User: How can a small helical binder cover a greasy patch of methionine, leucine and phenylalanine while also satisfying the charged side chains around it? That is the problem posed by a helical face of the phosphate-specific transport system accessory protein PhoU homolog from Caulobacter vibrioides.

Target: MTEHTVKSYGEELAHLTAEVTRMGGIAESQVADCIAAIARRDGPLAQAVVAGDERLDTLQSEIERKAFRLIALRQPMAVDLRHAVAALKISMSLERCGDMAKNIGKRALILTEADPMSALTRSIERMGKLVQGRLKDVLDAYTTSDLQRAIGVWSRDEEVDEHYNAIFRELLTYMMGDPRTINACTHLLFVAKNLERIGDHATNIAEIIHFELTGEELTSQRPKLDVLSQ

Starting minibinder: STAEEILRTILKPIAEFLAEVDDDFDEEEADREEAKLRRRFAGFGFSPELIEEPLADLRAARAARRAQ

Here is the predicted structure of the unmutated complex.
Amino acid sequence: MTEHTVKSYGEELAHLTAEVTRMGGIAESQVADCIAAIARRDGPLAQAVVAGDERLDTLQSEIERKAFRLIALRQPMAVDLRHAVAALKISMSLERCGDMAKNIGKRALILTEADPMSALTRSIERMGKLVQGRLKDVLDAYTTSDLQRAIGVWSRDEEVDEHYNAIFRELLTYMMGDPRTINACTHLLFVAKNLERIGDHATNIAEIIHFELTGEELTSQRPKLDVLSQ
Amino acid sequence: STAEEILRTILKPIAEFLAEVDDDFDEEEADREEAKLRRRFAGFGFSPELIEEPLADLRAARAARRAQ
């Protein structure tokens, strides 16, 4: 009998990474599509996004089982252990991104029947494109083991929050000026919050990649000296 | 007041949304999100007394979902 355990180990690790990369592509498409559904008021596309999230749930469960099985049966060394744990954690974050894209899709369906709020929708679309770009960058960093690209995503995490704050202010201004807009604005705020959460997961994935590659955690504490010099 | 009515109308759906999104919420993450929300409404000039009722609703919604 050949030593299938020894001969297949490297293949199992590579397969795990490939499955996470494939899951990442699906999650990225779901995020792009939910943004497009909002921007275009595209009900059929929104319905497809909502339905398509089931595939991500299935993939996450499969990756989880494979990662735990690999860890339990192969007892990987520190570097390989970090690779297996990264695959598990990244797949969890991608599944969450899928859930949030589904939530956006559900609101997109409701919004197709409401009066258009074009300025707010454009603001949402701009935020969505920023979030989509951050998710793409961090997944590219994972696929290519690009530490500097991962750090770049992590270090610019405030851009999404800045967009969310601006949209939040804009929505409140509308609602205070015309109470008839409260219902539509609330749905748009729900959309913006889900986009912010997807951005948070992109940052989390960047942190996971950093730990995978270096064994050390990222820290984001403001330097005490910078505060005093202001 | 009109500001109070708007805040109640806005924050109830937000409380339900946040409880739903964080089905397996992390207590530290929940606290950070609450702090962000408090700061945003304070920035609009809403008094702390007006802000705290919707935040209590948020915490109750999270607790109810966790208890199931």

Expert: Every structure and binding effect described here is computed, with none measured. The binder's first helix lays Ile6, Ile10, Ile14 and Phe17 along target Leu172, Met175, Met176, Leu189 and Phe190. Its second helix surrounds target Phe168 and pairs with nearby charges. Each design edits the baseline, meaning the best binder so far. Residues named here with numbers below 60 are the binder's, and the rest are the target's.

User: What does p.Phe25Leu do?

Expert: Phe25, in the loop after the first helix, has no lasting target contact. The edit is computed to be slightly favorable and becomes the baseline. Leu25 grazes target Arg197, and binder Asp22 gains a salt bridge to Lys193, so a smaller side chain may let the neighboring residues settle.

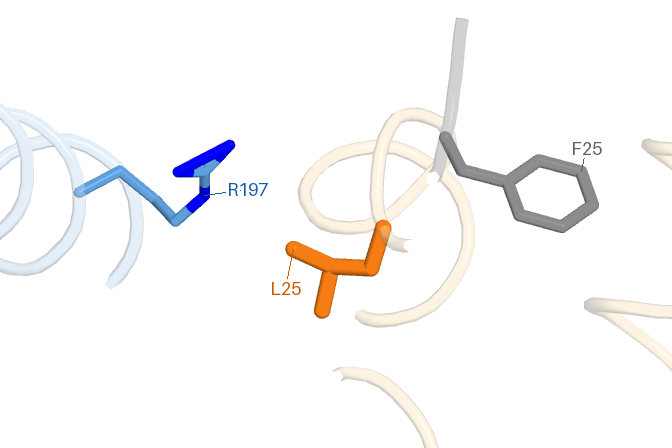
The p.Phe25Leu edit beside target Arg197, with the old side chain gray, the new one orange and target residues blue. The close-ups each come from a single predicted structure, whose polar contacts are dashed; the text follows the consensus of the predictions, so the two can differ.

User: And p.Ile14Thr/p.Arg40Phe?

Expert: Ile14 rests on target Leu189. Arg40, in the second helix, pairs with Asp161, hydrogen-bonds to Asn165 and lies against Tyr164 and Phe168. The design is computed to be unfavorable and is dropped. No reliable pose emerges; losing either hydrophobic bulk at 14 or polar bonds at 40 could be responsible.

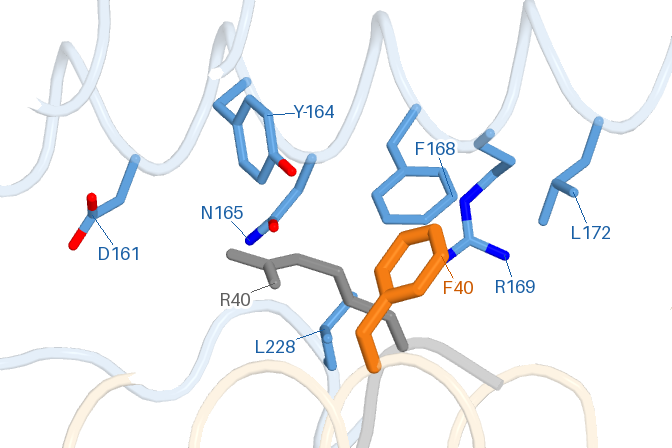
The p.Arg40Phe edit near target Asp161, Tyr164, Asn165 and Phe168.

User: What about p.Phe41Tyr/p.Ala56Glu?

Expert: Phe41 contacts target Phe168, while Ala56, in the third helix, has no regular partner. This pair is computed to be unfavorable, so the baseline stands. The binder cannot be placed with confidence, leaving no contacts to explain the result.

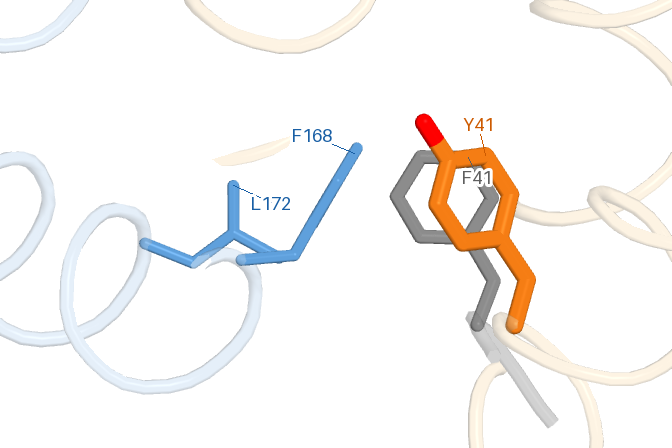
The p.Phe41Tyr edit with target Phe168 and Leu172.

User: How does p.Ala3Tyr/p.Arg40Lys fare?

Expert: Ala3 brushes target Met176, and Arg40 holds its network around Asn165. The effect is computed to be neutral, and neither edit is kept. Tyr3 remains peripheral. Lys40 lacks the Asp161 bridge but retains Tyr164, Phe168 and the Asn165 hydrogen bond, suggesting that another long, positive side chain can do much of arginine's job.

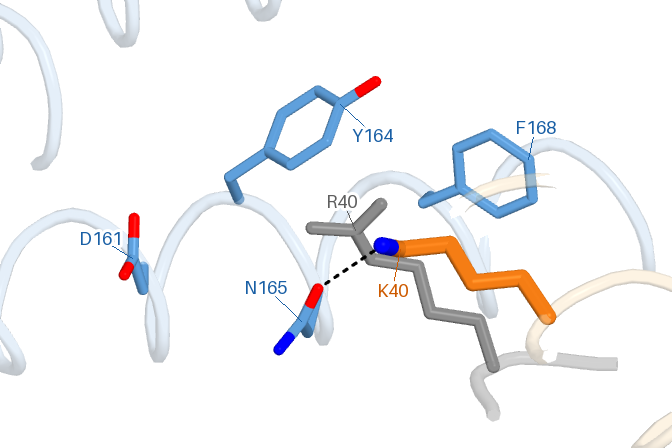
The p.Arg40Lys edit among target Asp161, Tyr164, Asn165 and Phe168.

User: What happens with p.Leu7Met/p.Glu20Gln/p.Asp22Thr?

Expert: Along the first helix, Leu7 just reaches target Leu172, Glu20 lies on Phe190, and Asp22 pairs with Lys193 and Arg197. The combination is computed to be favorable and is carried forward. Met7 meets Met176, Gln20 stays on Phe190, and Thr22 gives up both bridges. Binder Phe17 shifts toward Leu189 and Lys193. Repacking may outweigh the lost charge pairs, though no single edit can be credited.

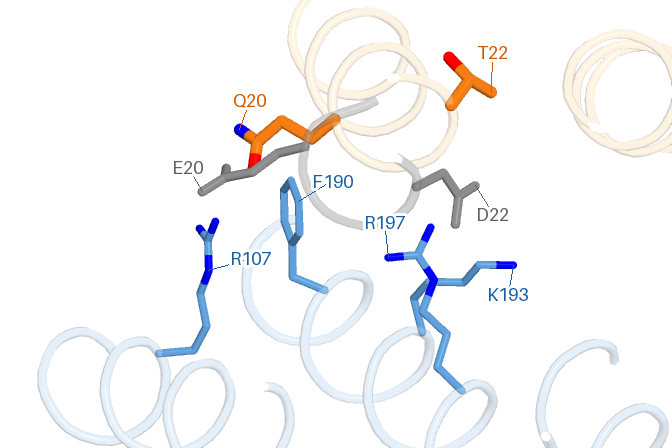
The p.Glu20Gln/p.Asp22Thr edits with target Arg107, Phe190, Lys193 and Arg197.

User: And p.Val21Asp?

Expert: Val21 leans on target Lys193, and its backbone hydrogen-bonds to Arg197. The edit is computed to be strongly unfavorable and is discarded. There is no dependable pose. Despite the positive charges nearby, this position probably needs to cover lysine's hydrocarbon stem, where a carboxylate would be costly to bury.

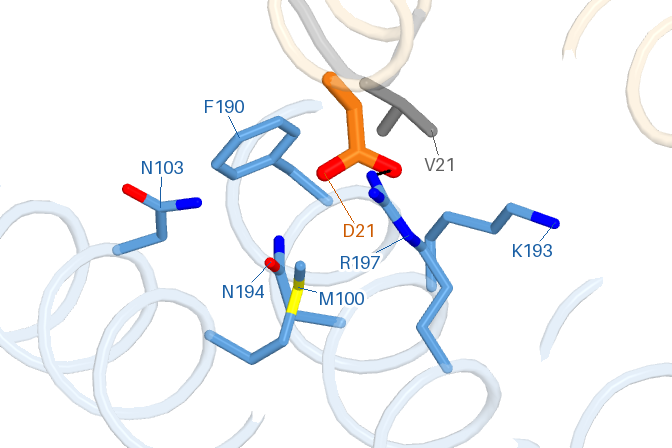
The p.Val21Asp edit near target Phe190, Lys193 and Arg197, with the old binder laid onto the new pose.

User: What does p.Met7Phe do?

Expert: Met7 sits against target Met176. The swap is computed to be unfavorable, so methionine stays. Phe7 finds no stable partner, and binder Ile10 loses Met175 and Ile182. The rigid ring may disturb how the helix sits.

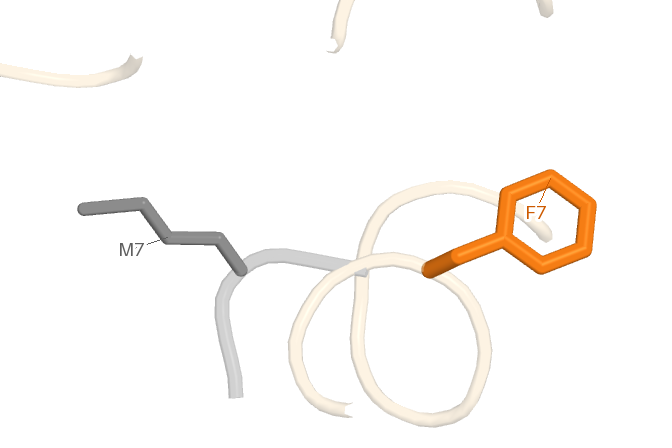
The p.Met7Phe edit, with the old binder laid onto the new pose and no target residue close enough to draw.

User: What about p.Met7Leu/p.Phe17Thr?

Expert: Met7 touches target Met176, and Phe17 spans Leu189, Phe190 and Lys193. This design is computed to be strongly favorable and takes over as the baseline. Leu7 keeps Met176, and Thr17 keeps Leu189 and Phe190. Binder Ile14 and Leu18 now both reach Leu189, with Ile14 also meeting Phe168. Removing the ring plausibly lets the helix lie closer, although the two edits are not separated.

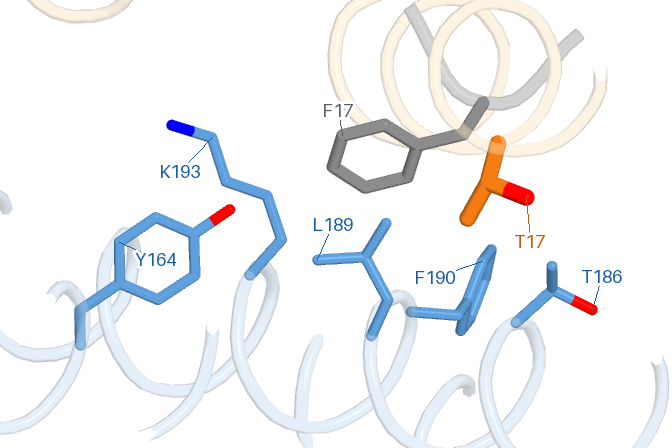
The p.Phe17Thr edit with target Thr186, Leu189, Phe190 and Lys193.

User: How does p.Ile10Leu/p.Arg40Leu compare?

Expert: Ile10 nestles among target Leu172, Met175, Met176 and Ile182, while Arg40 bonds to Asp161 and Asn165. The pair is computed to be probably unfavorable and is left behind. Leu10 loses Leu172, and Leu40 touches Asn165 and Phe168 without polar bonds. Either altered branching or the missing bonds could carry a cost.

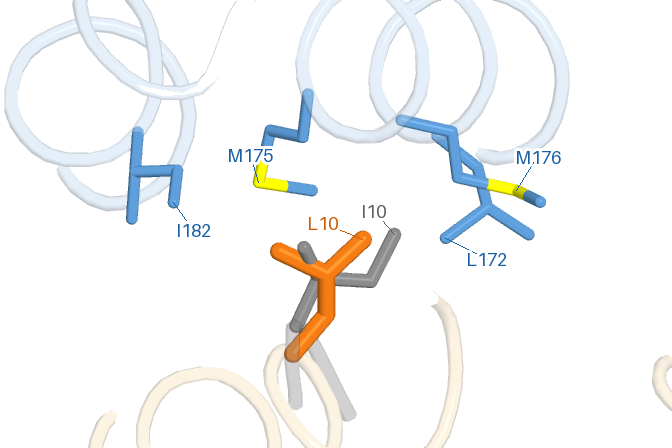
The p.Ile10Leu edit among target Leu172, Met175, Met176 and Ile182.

User: And p.Ile10Phe alone?

Expert: Ile10 starts with those same four hydrophobic partners. The edit is computed to be strongly unfavorable, and isoleucine remains. Phe10 loses target Leu172, while binder Ile6 and Leu7 both come off Met176. The ring seems too bulky to fit without displacing its neighbors.

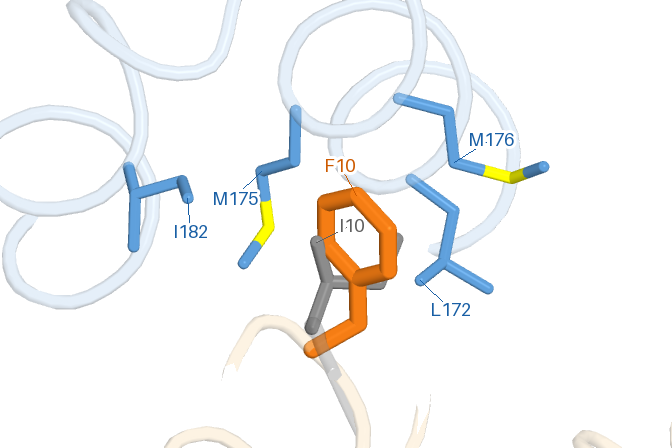
The p.Ile10Phe edit among target Leu172, Met175, Met176 and Ile182.

User: What comes of p.Leu11Ile/p.Val21Gln?

Expert: Leu11 skims target Leu172; Val21 covers Phe190 and Lys193, with its backbone bonded to Arg197. Together the edits are computed to be strongly unfavorable and are dropped. No trustworthy pose results. A second polar replacement at 21 fits a need for a compact nonpolar residue, though Ile11 may contribute.

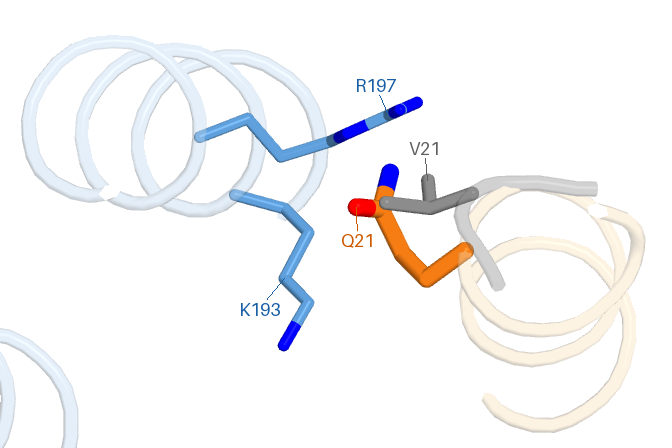
The p.Val21Gln edit near target Lys193 and Arg197, with the old binder laid onto the new pose.

User: What about p.Ile6Phe/p.Gln20Tyr/p.Phe44Trp?

Expert: Ile6 contacts target Met176, and Gln20 lies on Phe190 while hydrogen-bonding to Arg107. Phe44, in the second helix, covers Phe168, Arg169 and Leu172. The design is computed to be strongly unfavorable, leaving the baseline in place. Phe6 adds Met175 and Pro179 as binder Ile10 loses Met176, Tyr20 forfeits the Arg107 bond, and Trp44 keeps the same partners. Crowding or the lost bond may be the cause.

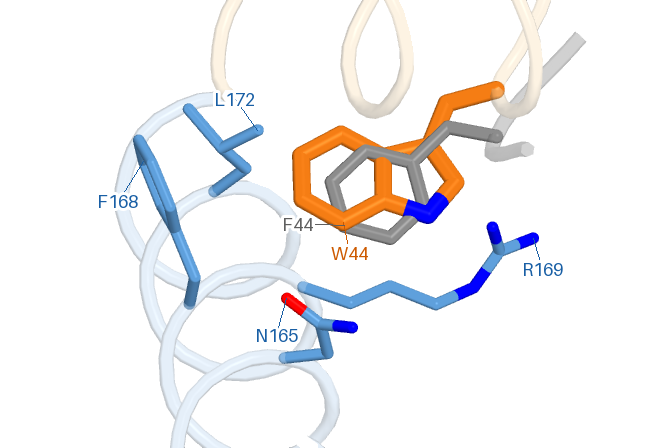
The p.Phe44Trp edit with target Asn165, Phe168, Arg169 and Leu172.

User: And p.Ile10Phe/p.Leu25Phe/p.Phe44Tyr?

Expert: Ile10 fills its hydrophobic cluster, Leu25 grazes target Arg197, and Phe44 covers Phe168, Arg169 and Leu172. This set is computed to be strongly unfavorable and is not adopted. Phe10 and Tyr44 keep their predecessors' partners and Phe25 settles on Arg197, but binder Leu7 loses Met176 and Asp24 loses its bridge to Arg96. Both losses also accompany Phe10 alone, making it the likeliest cause.

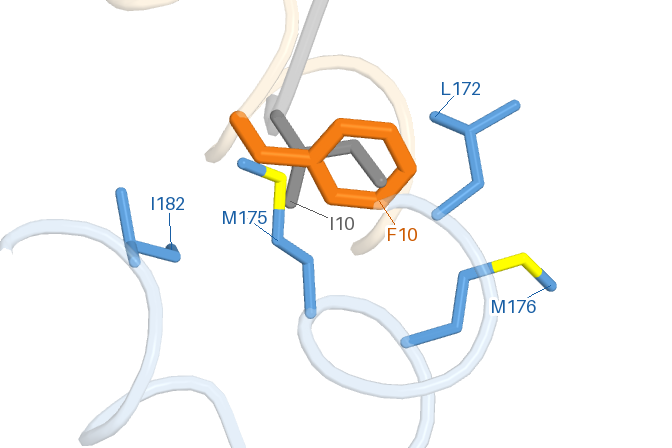
The p.Ile10Phe edit beside target Leu172, Met175, Met176 and Ile182.

User: What does p.Gln20Glu/p.Phe41Tyr do?

Expert: Gln20 hydrogen-bonds to target Arg107 and rests on Phe190, while Phe41 meets Phe168. The pair is computed to be favorable and becomes the baseline. Glu20 forms a salt bridge to Arg107 while keeping Phe190, Tyr41 stays on Phe168, and binder Thr17 gains Thr186. The charge pair is a plausible reason, though it is not isolated. Tyr41 is evidently acceptable here, despite its earlier result alongside Glu56.

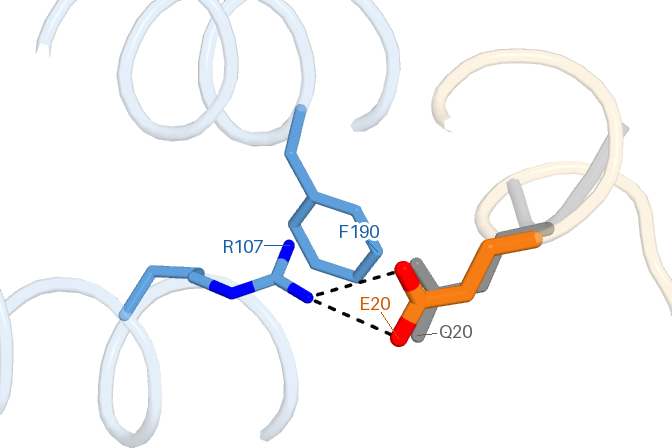
The p.Gln20Glu edit with target Arg107 and Phe190.

User: How does p.Ile10Gly/p.Pro13Leu fare?

Expert: Ile10 has its four partners, sharing target Ile182 with Pro13. The change is computed to be unfavorable and is set aside. Gly10 scarcely reaches Met175, and Leu13 only brushes Ile182 and Thr186. Glycine probably leaves the cluster unfilled and may also loosen the helix.

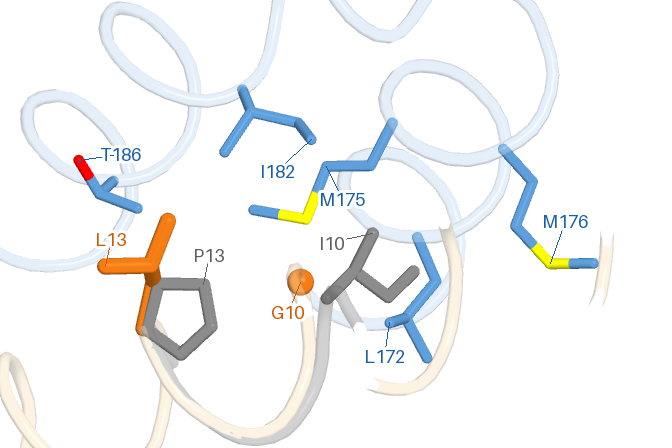
The p.Ile10Gly/p.Pro13Leu edits near target Leu172, Met175, Met176, Ile182 and Thr186.

User: And p.Ile14Val/p.Glu16Pro/p.Thr22Asp?

Expert: In this baseline Ile14 contacts target Met175 and Leu189, Glu16 has no consistent partner, and Thr22 lightly touches Lys193 and Arg197. The trio is computed to be strongly unfavorable and is discarded. Asp22 bridges to Arg197, but Val14 loses Met175, and binder Ile10, Leu18 and Val21 also shed contacts. Proline, lacking a backbone amide hydrogen, may distort the helix and compound valine's shorter reach.

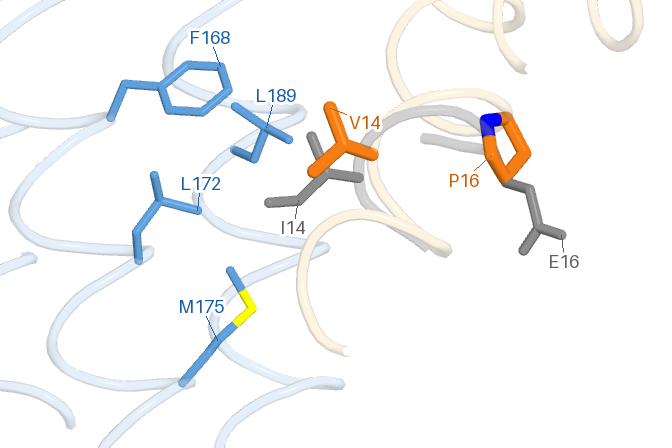
The p.Ile14Val/p.Glu16Pro edits with target Phe168, Leu172, Met175 and Leu189.

User: What about p.Ile14Leu/p.Glu33Tyr?

Expert: Ile14 lies on target Met175 and Leu189. Glu33, in the second helix, pairs with Lys193 but sits near the like charges of Glu196 and Asp200. The outcome is computed to be about even, so the baseline holds. The binder adopts a different pose, with Leu14 on target Phe68, Lys89 and Met92, and Tyr33 skimming Glu95 and Arg96. The tie therefore says little about the original site.

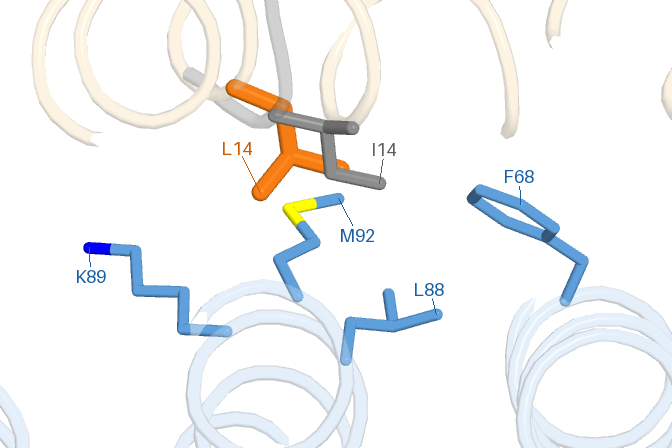
The p.Ile14Leu edit near target Phe68, Leu88, Lys89 and Met92, with the old binder laid onto the new pose.

User: And p.Ile14Leu/p.Glu20Asp?

Expert: Ile14 again starts on target Met175 and Leu189, and Glu20 on Arg107 and Phe190. These edits are computed to be unfavorable and are not kept. Both new residues retain those partners, and Leu14 adds Phe168, but binder Ile10 loses Leu172 and Thr17 loses Thr186 and Leu189. Different branching or a shorter acid may pull the helix out of position.

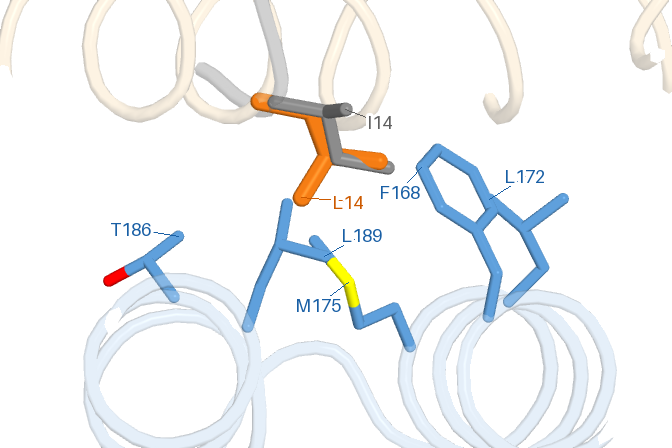
The p.Ile14Leu edit among target Phe168, Leu172, Met175, Thr186 and Leu189.

User: What does p.Ile10Tyr do?

Expert: Ile10 is enclosed by target Leu172, Met175, Met176 and Ile182. Tyrosine is computed to be strongly unfavorable, and the baseline is unchanged. Its pose is uncertain, but it probably shares phenylalanine's excess bulk while bringing a hydroxyl into nonpolar surroundings.

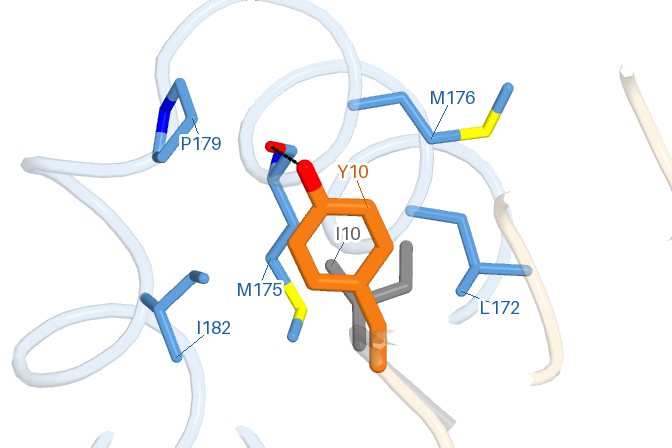
The p.Ile10Tyr edit with target Leu172, Met175, Met176, Pro179 and Ile182.

User: Which design ranks highest overall?

Expert: The current baseline does, and relative to the start it is computed to be strongly favorable. Its net edits are p.Phe17Thr/p.Asp22Thr/p.Phe25Leu/p.Phe41Tyr, since positions 7 and 20 return to their starting residues. Its interface is predicted with confidence.

Sequence: STAEEILRTILKPIAETLAEVTDDLDEEEADREEAKLRRRYAGFGFSPELIEEPLADLRAARAARRAQ

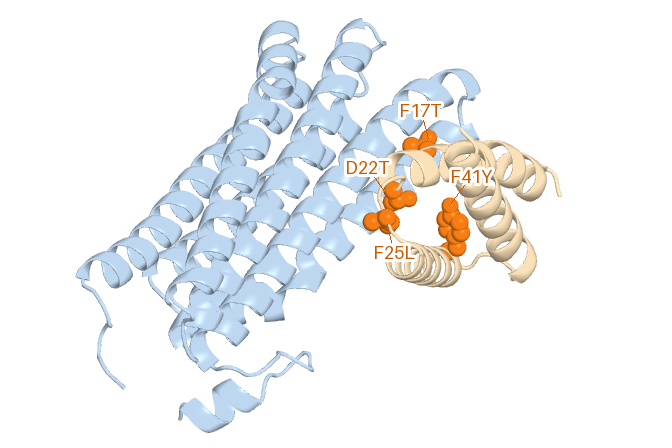
The whole final complex, with the target pale blue, the binder pale orange and side chains that differ from the start as orange spheres.

User: So what does this target want from a binder?

Expert: The predictions favor a first helix lined with compact side chains. Ile10 is central, fitting among target Leu172, Met175, Met176 and Ile182. Ile6 and Leu7 cover Met176, Ile14 and Leu18 cover Leu189, a small Thr17 sits over Thr186, Leu189 and Phe190, and nonpolar Val21 lies on Phe190 and Lys193.

On the second helix, the favored design surrounds target Phe168 with Leu37 and aromatic residues at 41 and 44, plus a long, positive side chain at 40 that hydrogen-bonds to Asn165. Complementary charges line the edge: binder Glu20 with Arg107, Asp24 with Arg96 and Arg197, Glu33 with Lys193, and Lys36 with Glu196. A salt bridge from position 22 appears dispensable.

The predictions disfavor aromatic rings at binder position 10, phenylalanine at 7 and aspartate at 21. With less certainty, because other edits accompany them, they also argue against glycine at 10, smaller residues at 14, proline at 16, a large ring at 17, glutamine at 21 and a purely hydrophobic residue at 40.